The target was a limonene-1,2-epoxide hydrolase domain-containing protein from Actinomycetes.

Target sequence: MSHITIVENFFKRWSVSYDELTASFTDTFTAETPWLAAPVVPETHGPAEAIALLEQFRAGYNLATIQVHIKRIGQTGDVVWTERVDDVKDADGNLVVSIPVAGVLTLNDDGKITSYRDYCDLQELQAKAAA

Starting minibinder sequence: RRGRFSRLFRSPEYRALNPILDIFDELADGQVGDEAEARRAYSRVIARAVRALLARGINPSDDLDPETEREIRRVIEEVLEEAR

The two are predicted to dock like this:
Amino acid sequence: MSHITIVENFFKRWSVSYDELTASFTDTFTAETPWLAAPVVPETHGPAEAIALLEQFRAGYNLATIQVHIKRIGQTGDVVWTERVDDVKDADGNLVVSIPVAGVLTLNDDGKITSYRDYCDLQELQAKAAA
Amino acid sequence: RRGRFSRLFRSPEYRALNPILDIFDELADGQVGDEAEARRAYSRVIARAVRALLARGINPSDDLDPETEREIRRVIEEVLEEAR
Repeated sequence: MSHITIVENFFKRWSVSYDELTASFTDTFTAETPWLAAPVVPETHGPAEAIALLEQFRAGYNLATIQVHIKRIGQTGDVVWTERVDDVKDADGNLVVSIPVAGVLTLNDDGKITSYRDYCDLQELQAKAAA
Repeated sequence: RRGRFSRLFRSPEYRALNPILDIFDELADGQVGDEAEARRAYSRVIARAVRALLARGINPSDDLDPETEREIRRVIEEVLEEAR
């Protein structure tokens, strides 16, 4: 199974459960989302840290699901780049925000994800919200 | 001599970003104040650059030809001017 297909399947599961998502990660998995508000959320180490941070975020905003729409995807070696729109929804199914994301994932030879980085133009996102 | 971004982004994962990081380090040296501000500017650059490259069928991890590199430089300059 190609790295592109693995990443596509990973994002389909993103809206299902975090337990299924962490099965995709290595034990040494790292993640970073440097576009979040100040102070910058630090790099997380291991799947448990990454999920704990996401759980804090979801609980703080009463978010139920994130539906990922991949617009473009590319690969060089073990690195996969995506252009996405992530639709964040609350428990009632209402769209809270659509986040345009550029993301990079690195996979190992077993098809497990070793790293995950998301990048967002906050200026673009804030301009859309102010309208 | 390296900018503040070089120390922040020295993991194997950031090798995939190397062409963009090298250009950003060159242009941003001395212009971005603290680490939080640097990370936000960096994220904005990467988001815009990746979108532009993927739309052209270019993977951001590939070697950039000189015309594509000039385009990325312009994107970085725009972000730095906006953050000023």

All structures and outcomes below were computed by a predictive model, and none was confirmed by experiment.

## Candidate 1: Y14F/A36N

In the starting binder, loop residue Y14 rested against target R117, while A36, in helix 2, only grazed target V40. Applied to this binder, Y14F/A36N yielded tighter predicted binding, and the candidate became the working design.

F14 kept the contact with R117 and also reached target V104, S115 and Y116, while N36 met target A38. Removing the hydroxyl may have let the ring settle further onto the target's strands, although the contributions of the two mutations could not be separated.

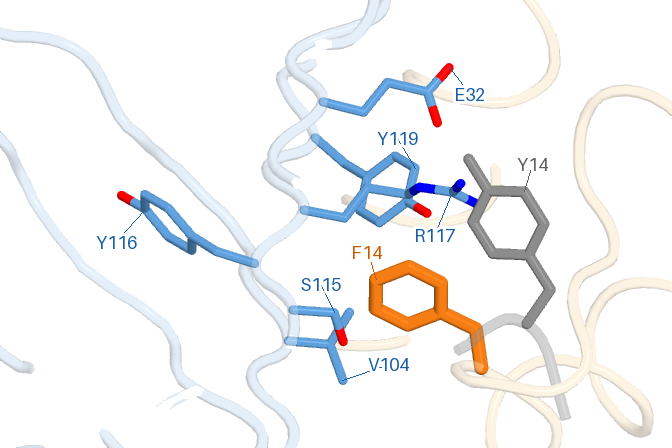
Y14F is shown among target E32, V104, S115, Y116, R117 and Y119, with the old side chain in gray, the new one in orange and target residues in blue. In every panel, a dashed line is a polar contact in that particular model; the description keeps to bonds found in a majority of the models.

## Candidate 2: E13N/L17M

Binder loop residue E13 made a backbone hydrogen bond with target T106, and L17, in helix 1, lay against target W81 and Y119. Introducing E13N/L17M left predicted binding essentially intact, and the working design was retained.

N13 formed hydrogen bonds with target T30 and E43, whereas M17 found no lasting partner. The new polar contacts may have offset the loss of leucine's packing on the aromatic rings.

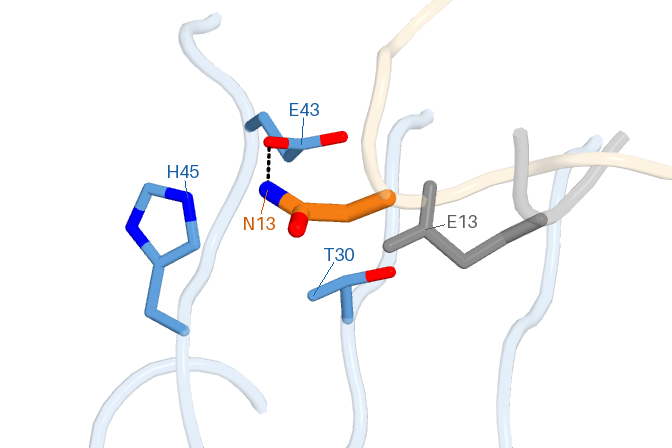
E13N is shown near target T30, E43 and H45, with the old binder laid onto the new pose.

## Candidate 3: R39Y/A47R

Both mutations fell in binder helix 2, where R39 touched target P42 and A47 sat against target Y119 and C120. Their consequence was weaker modelled binding, and neither was kept.

Y39 met target P34, and R47 extended to target P100, V101 and A102. The binder shifted, and its A16 and L17 lost contact with target W81. A long arginine in a space that had held a methyl group plausibly forced this movement, though the tyrosine may have contributed.

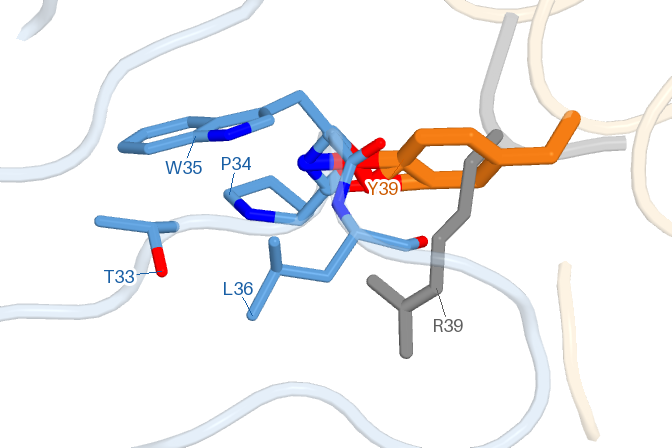
R39Y is shown beside target T33, P34, W35 and L36, with the old binder superimposed on the new pose.

## Candidate 4: L54H

L54, further along binder helix 2, nestled against the target strand residues R72, W81 and T82. L54H yielded a far looser binder in the prediction and was discarded.

The histidine still touched R72 and W81 and made a backbone hydrogen bond with R72, but it no longer reached T82. The salt bridge from binder R51 to target E124 also disappeared. A flat, polar ring was probably a poor substitute for a branched hydrocarbon on this surface.

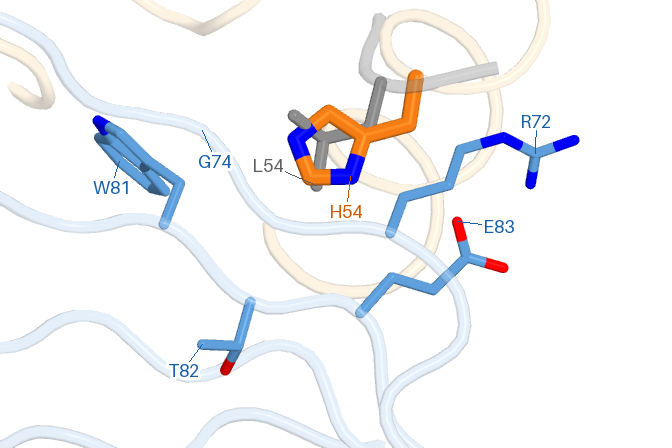
L54H is shown with target R72, G74, W81, T82 and E83.

## Candidate 5: L17A/L54R

These two binder leucines shared target W81 as a partner, with L17 also touching target Y119, and L54 target R72 and T82. Introducing L17A/L54R lowered predicted binding sharply, so both leucines stayed.

The binder could not be placed reliably, which left no new contacts to interpret. On chemical grounds, alanine would have removed hydrophobic surface, and arginine would have brought a positive charge close to target R72. Either could have been responsible.

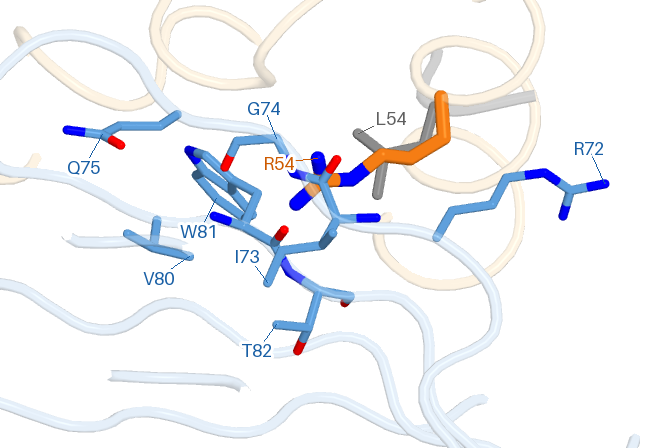
L54R is shown near target R72, G74, W81 and T82, with the variant laid onto the earlier design's pose.

## Candidate 6: N59F

Binder loop residue N59 was hydrogen-bonded to target T76 and the backbone of target G74, and it touched the intervening Q75. The computed consequence of N59F was improved binding, and the mutation joined the working design.

The phenyl ring lay across target G74, T76 and W81, while binder F14 gained contacts with target V79 and T106. Burying nonpolar surface beside the tryptophan apparently outweighed the lost hydrogen bonds, perhaps because water competes readily for such bonds at an exposed site.

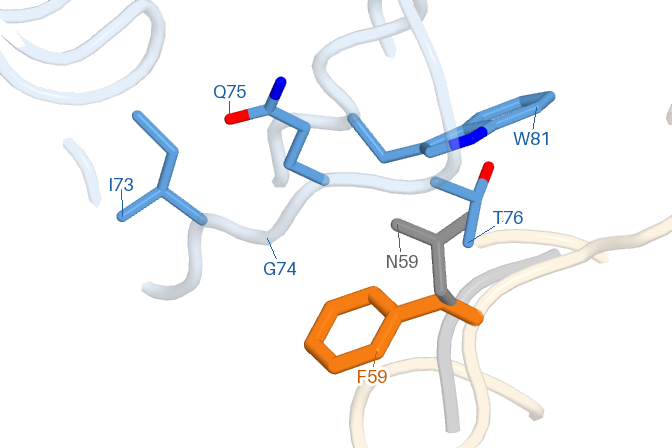
N59F is shown against target I73, G74, Q75, T76 and W81.

## Candidate 7: R40L/S43W

In binder helix 2, R40 leaned on target L122, while S43 touched target W35 and hydrogen-bonded to the backbone of target C120. R40L/S43W yielded a binder predicted to be about equivalent to the working design and was not adopted.

W43 spread over target E32, P34 and Y119, but L40 scarcely reached L122. The added aromatic packing may simply have repaid the loss of the serine's hydrogen bond and the arginine's reach.

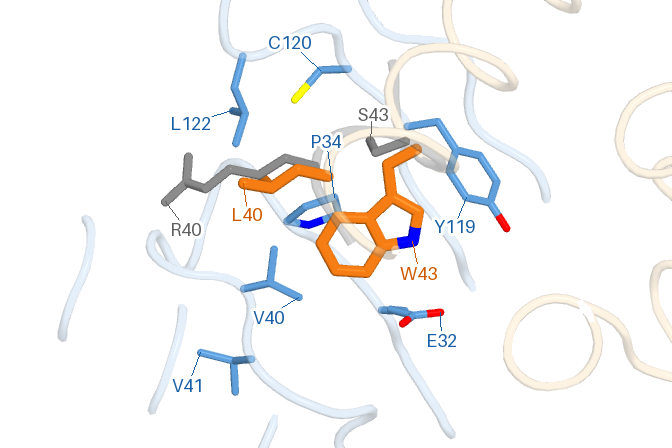
S43W and R40L are shown with target E32, P34, V40, V41, Y119, C120 and L122.

## Candidate 8: E82L

E82, in binder helix 3, made only glancing contact with target Q123. Introducing E82L left modelled binding much as it was, and the glutamate was retained.

Leucine brushed Q123 just as lightly. The side chain was probably too peripheral for its charge or hydrophobicity to matter.

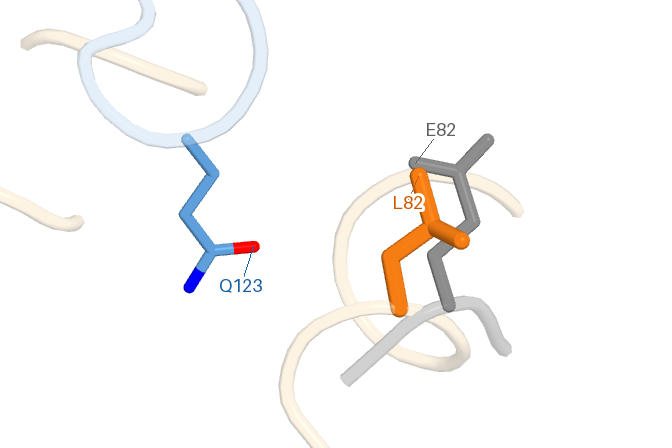
E82L is shown beside target Q123.

## Candidate 9: R48K

R48, in binder helix 2, both lay against the target loop residue D121 and formed a salt bridge with it. With R48K, predicted binding worsened, and the mutation was dropped.

Lysine preserved the salt bridge but lost the accompanying packing, and binder R39 parted from target P34. Positive charge alone therefore seemed insufficient. Arginine's broad guanidinium group may have covered the aspartate better than lysine's compact amine.

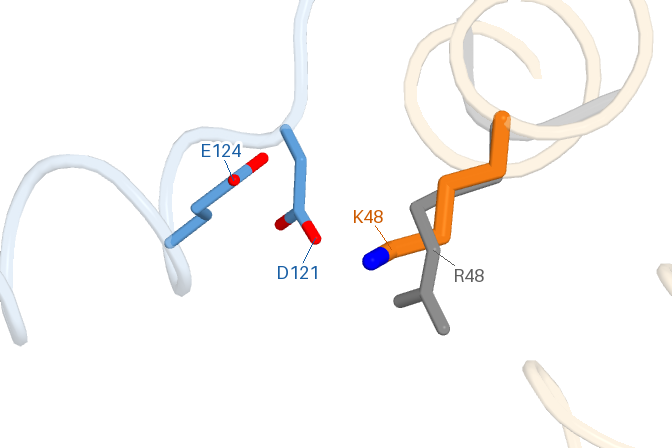
R48K is shown with target D121 and E124.

## Candidate 10: L8P/P60R

Both positions lay in binder loops, with L8 just brushing target E32 and P60 resting on target W81. Applied to the working design, L8P/P60R yielded much looser predicted binding and was rejected.

P8 made closer contact with E32, but R60 left the tryptophan and only skimmed target Q75. Loss of the proline's packing on the indole ring was a likely cause. However, adding one proline and removing another could have reshaped either loop, so the blame could not be assigned.

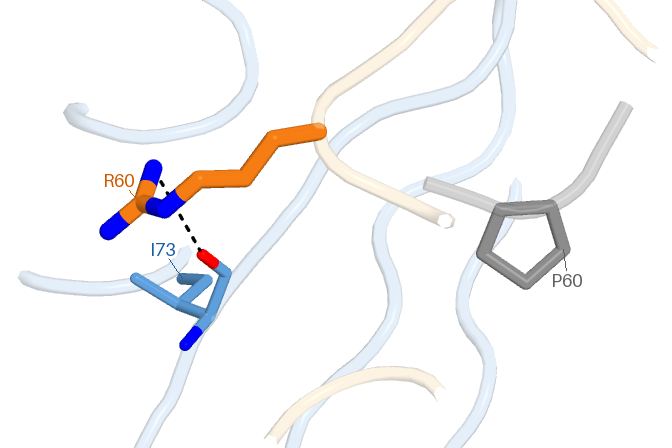
P60R is shown near target I73, with the old binder laid onto the new pose.

## Candidate 11: A47N/A83G

Binder A47 sat against target Y119 and C120, whereas A83, in helix 3, had no persistent contact with the target. Introducing A47N/A83G raised predicted binding, and both mutations were carried forward.

N47 kept the alanine's contacts and added hydrogen bonds to the backbones of target P100 and Y119. G83 lightly touched target Q123, with which binder E82 gained a backbone hydrogen bond. A short amide bridging two stretches of target backbone offered the most direct explanation, although a more flexible helix end may also have helped.

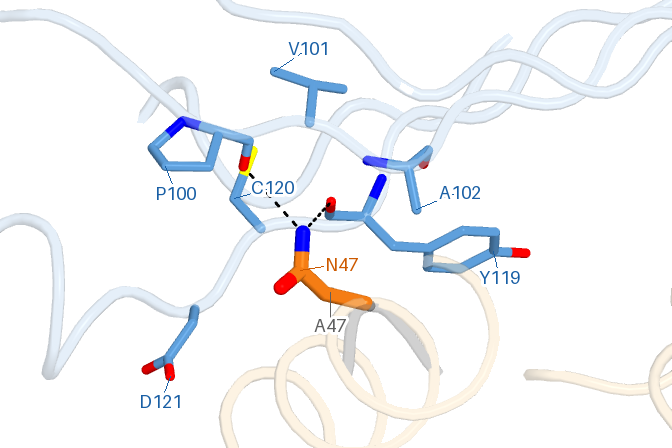
A47N is shown among target P100, V101, A102, Y119, C120 and D121.

## Candidate 12: E71R

E71, in binder helix 3, had no regular partner on the target. Under the charge reversal E71R, computed binding held, and the working design was unchanged.

The arginine found no partner either, which suggested that this position lay outside the interface.

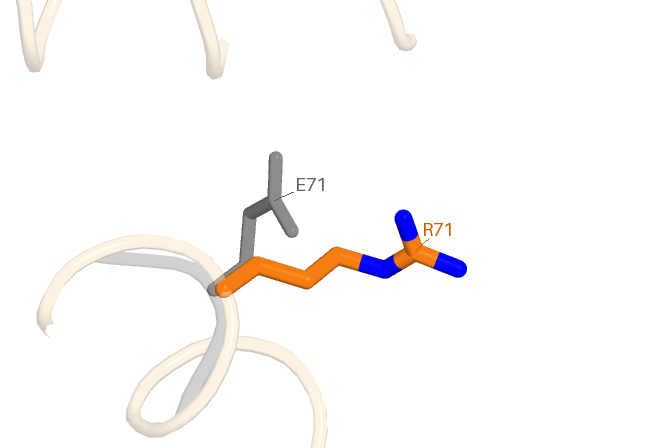
E71R is shown with no target residue close enough to be drawn.

## Candidate 13: R44G/V50I

In binder helix 2, R44 formed a salt bridge with target D121 and a hydrogen bond with target Q123, while V50 fitted against target W81 and A102. R44G/V50I yielded a binder predicted to be far looser and was set aside.

G44 retained only faint contact with target C120 and D121, whereas I50 kept the valine's partners and added target Y119. Glycine was the likelier cause, since it removed the polar interactions and tends to destabilize helices, but crowding by isoleucine could not be excluded.

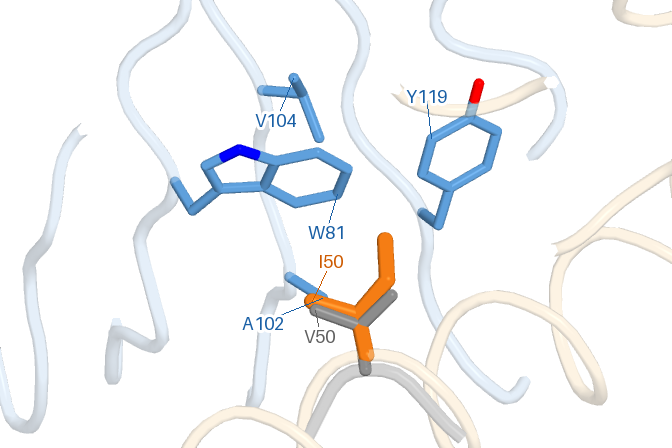
V50I is shown with target W81, A102, V104 and Y119.

## Candidate 14: F24A

F24, in binder helix 1, did not consistently touch the target. Introducing F24A left expected binding intact, and the mutation was not taken up.

A24 likewise stayed clear of the target. Binder F14 lost contact with target V79, and binder F59 with target W81, so the interface apparently tolerated some rearrangement around these rings.

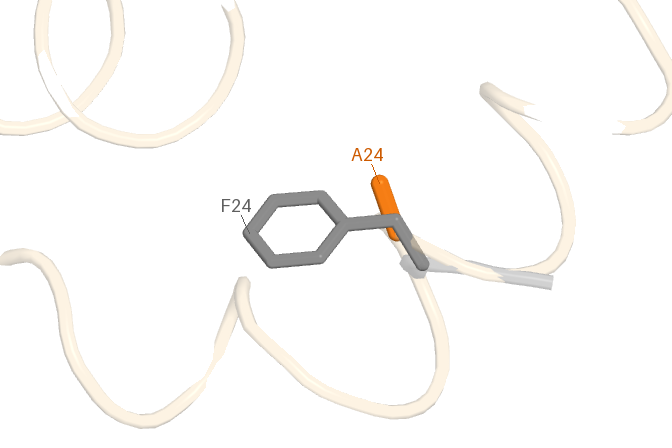
F24A is shown without target residues, none being within drawing range.

## Candidate 15: Y42G/E69R

Neither Y42, in binder helix 2, nor E69, in helix 3, made sustained contact with the target in the working design. The modelled consequence of Y42G/E69R was weaker binding, and the pair was discarded.

Neither new residue engaged the target, so direct contacts did not explain the result. Binder F59 did lose its hold on target T76 and W81, hinting at an indirect effect, perhaps from glycine loosening helix 2.

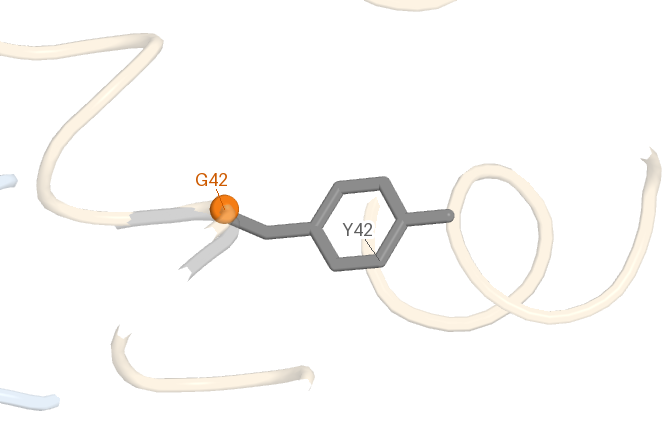
Y42G is shown with no target residue near enough to appear.

## Candidate 16: N36M

Binder N36 now lay against the target loop residues P39 and V40 and hydrogen-bonded to the backbone of V40. N36M yielded predicted binding comparable to that of the working design, which kept its asparagine.

Methionine made only marginal contact with P39. Because the asparagine's interactions were lost without evident cost, they probably contributed little at this stage.

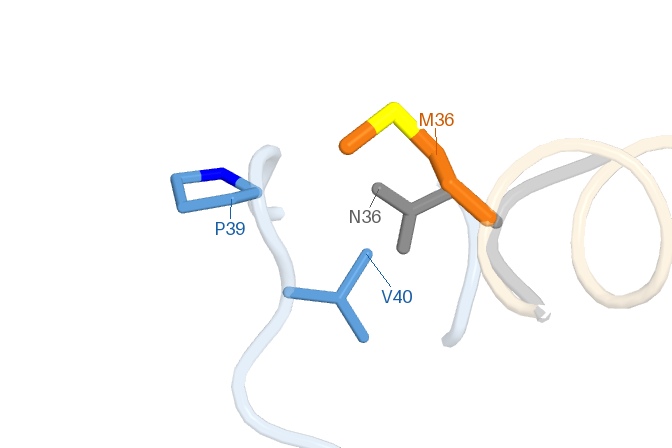
N36M is shown beside target P39 and V40.

## Candidate 17: F14R/N47Q

Binder F14 covered target V79, V104, L105, T106, S115 and R117, while binder N47 bridged the backbones of target P100 and Y119. Introducing F14R/N47Q greatly lowered predicted binding, and neither mutation was retained.

R14 formed a salt bridge with target E32, but it left the hydrophobic patch and sat close to the like charge of R117. Q47 touched target V101, A102, Y119 and C120 without making the backbone hydrogen bonds, possibly because its extra methylene misplaced the amide. Both changes plausibly contributed.

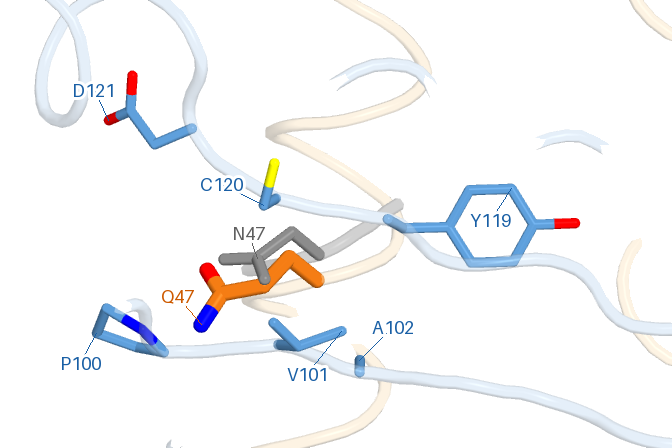
N47Q is shown among target P100, V101, A102, Y119, C120 and D121.

## Candidate 18: R44K/R51M

Binder R44 engaged target D121 and Q123, while R51, also in helix 2, lay against target E83 and P100 and formed a salt bridge with target E124. With R44K/R51M, computed binding worsened, and both arginines stayed.

K44 kept the salt bridge to D121 but lost Q123. M51 added packing against target V101 and A102 but could not pair with E124, and binder R48 lost its own bridge to D121. The extra nonpolar contact apparently failed to compensate for a thinner polar network, though neither mutation was tested alone.

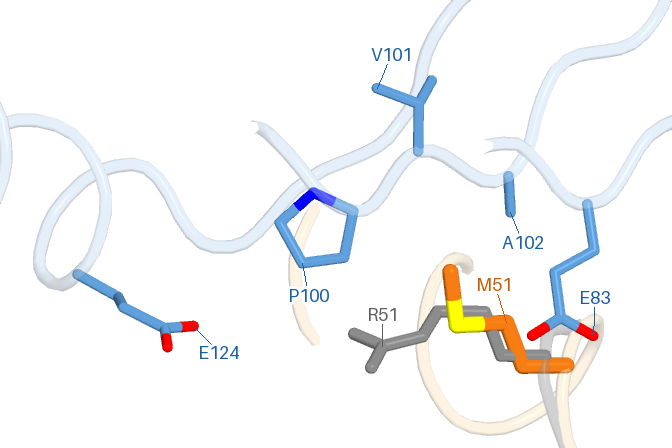
R51M is shown with target E83, P100, V101, A102 and E124.

## The final design and the target's preferences

The best design overall was candidate 11, which carried Y14F/A36N/A47N/N59F/A83G. It was predicted to bind far better than the starting binder, and its interface was modelled with confidence.

Final sequence: RRGRFSRLFRSPEFRALNPILDIFDELADGQVGDENEARRAYSRVINRAVRALLARGIFPSDDLDPETEREIRRVIEEVLEEGR

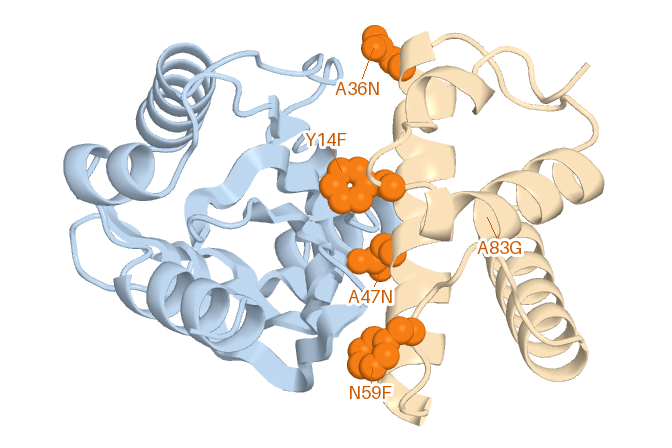
The whole final complex is shown with the target in pale blue, the binder in pale orange and the side chains that differ from the start as orange spheres.

The predictions favored hydrophobic coverage of the target's strands, centered on W81. Binder A16, L17, V50, L54, F59 and P60 gathered around this tryptophan, while F14 covered the neighboring patch around target V104. Single mutations supported leucine over histidine at binder position 54 and phenylalanine over asparagine at 59. The support for phenylalanine at 14 and proline at 60 came from paired mutations and was less direct.

Toward target D121, Q123 and E124, the predictions favored arginines at binder positions 44, 48 and 51, with lysine falling short at 48 even when it was the only change. At position 47 they favored an asparagine able to hydrogen-bond to the target backbone. Candidates with the longer glutamine or arginine there fared worse, although each carried a second mutation.

The changes to avoid, as far as the predictions showed, were polar or charged replacements at binder positions 14, 54 and 60, loss of those three arginines, and glycine within helix 2. Binder positions 24, 36, 71 and 82 each tolerated the single replacement tried against the working design, without any predicted gain in binding.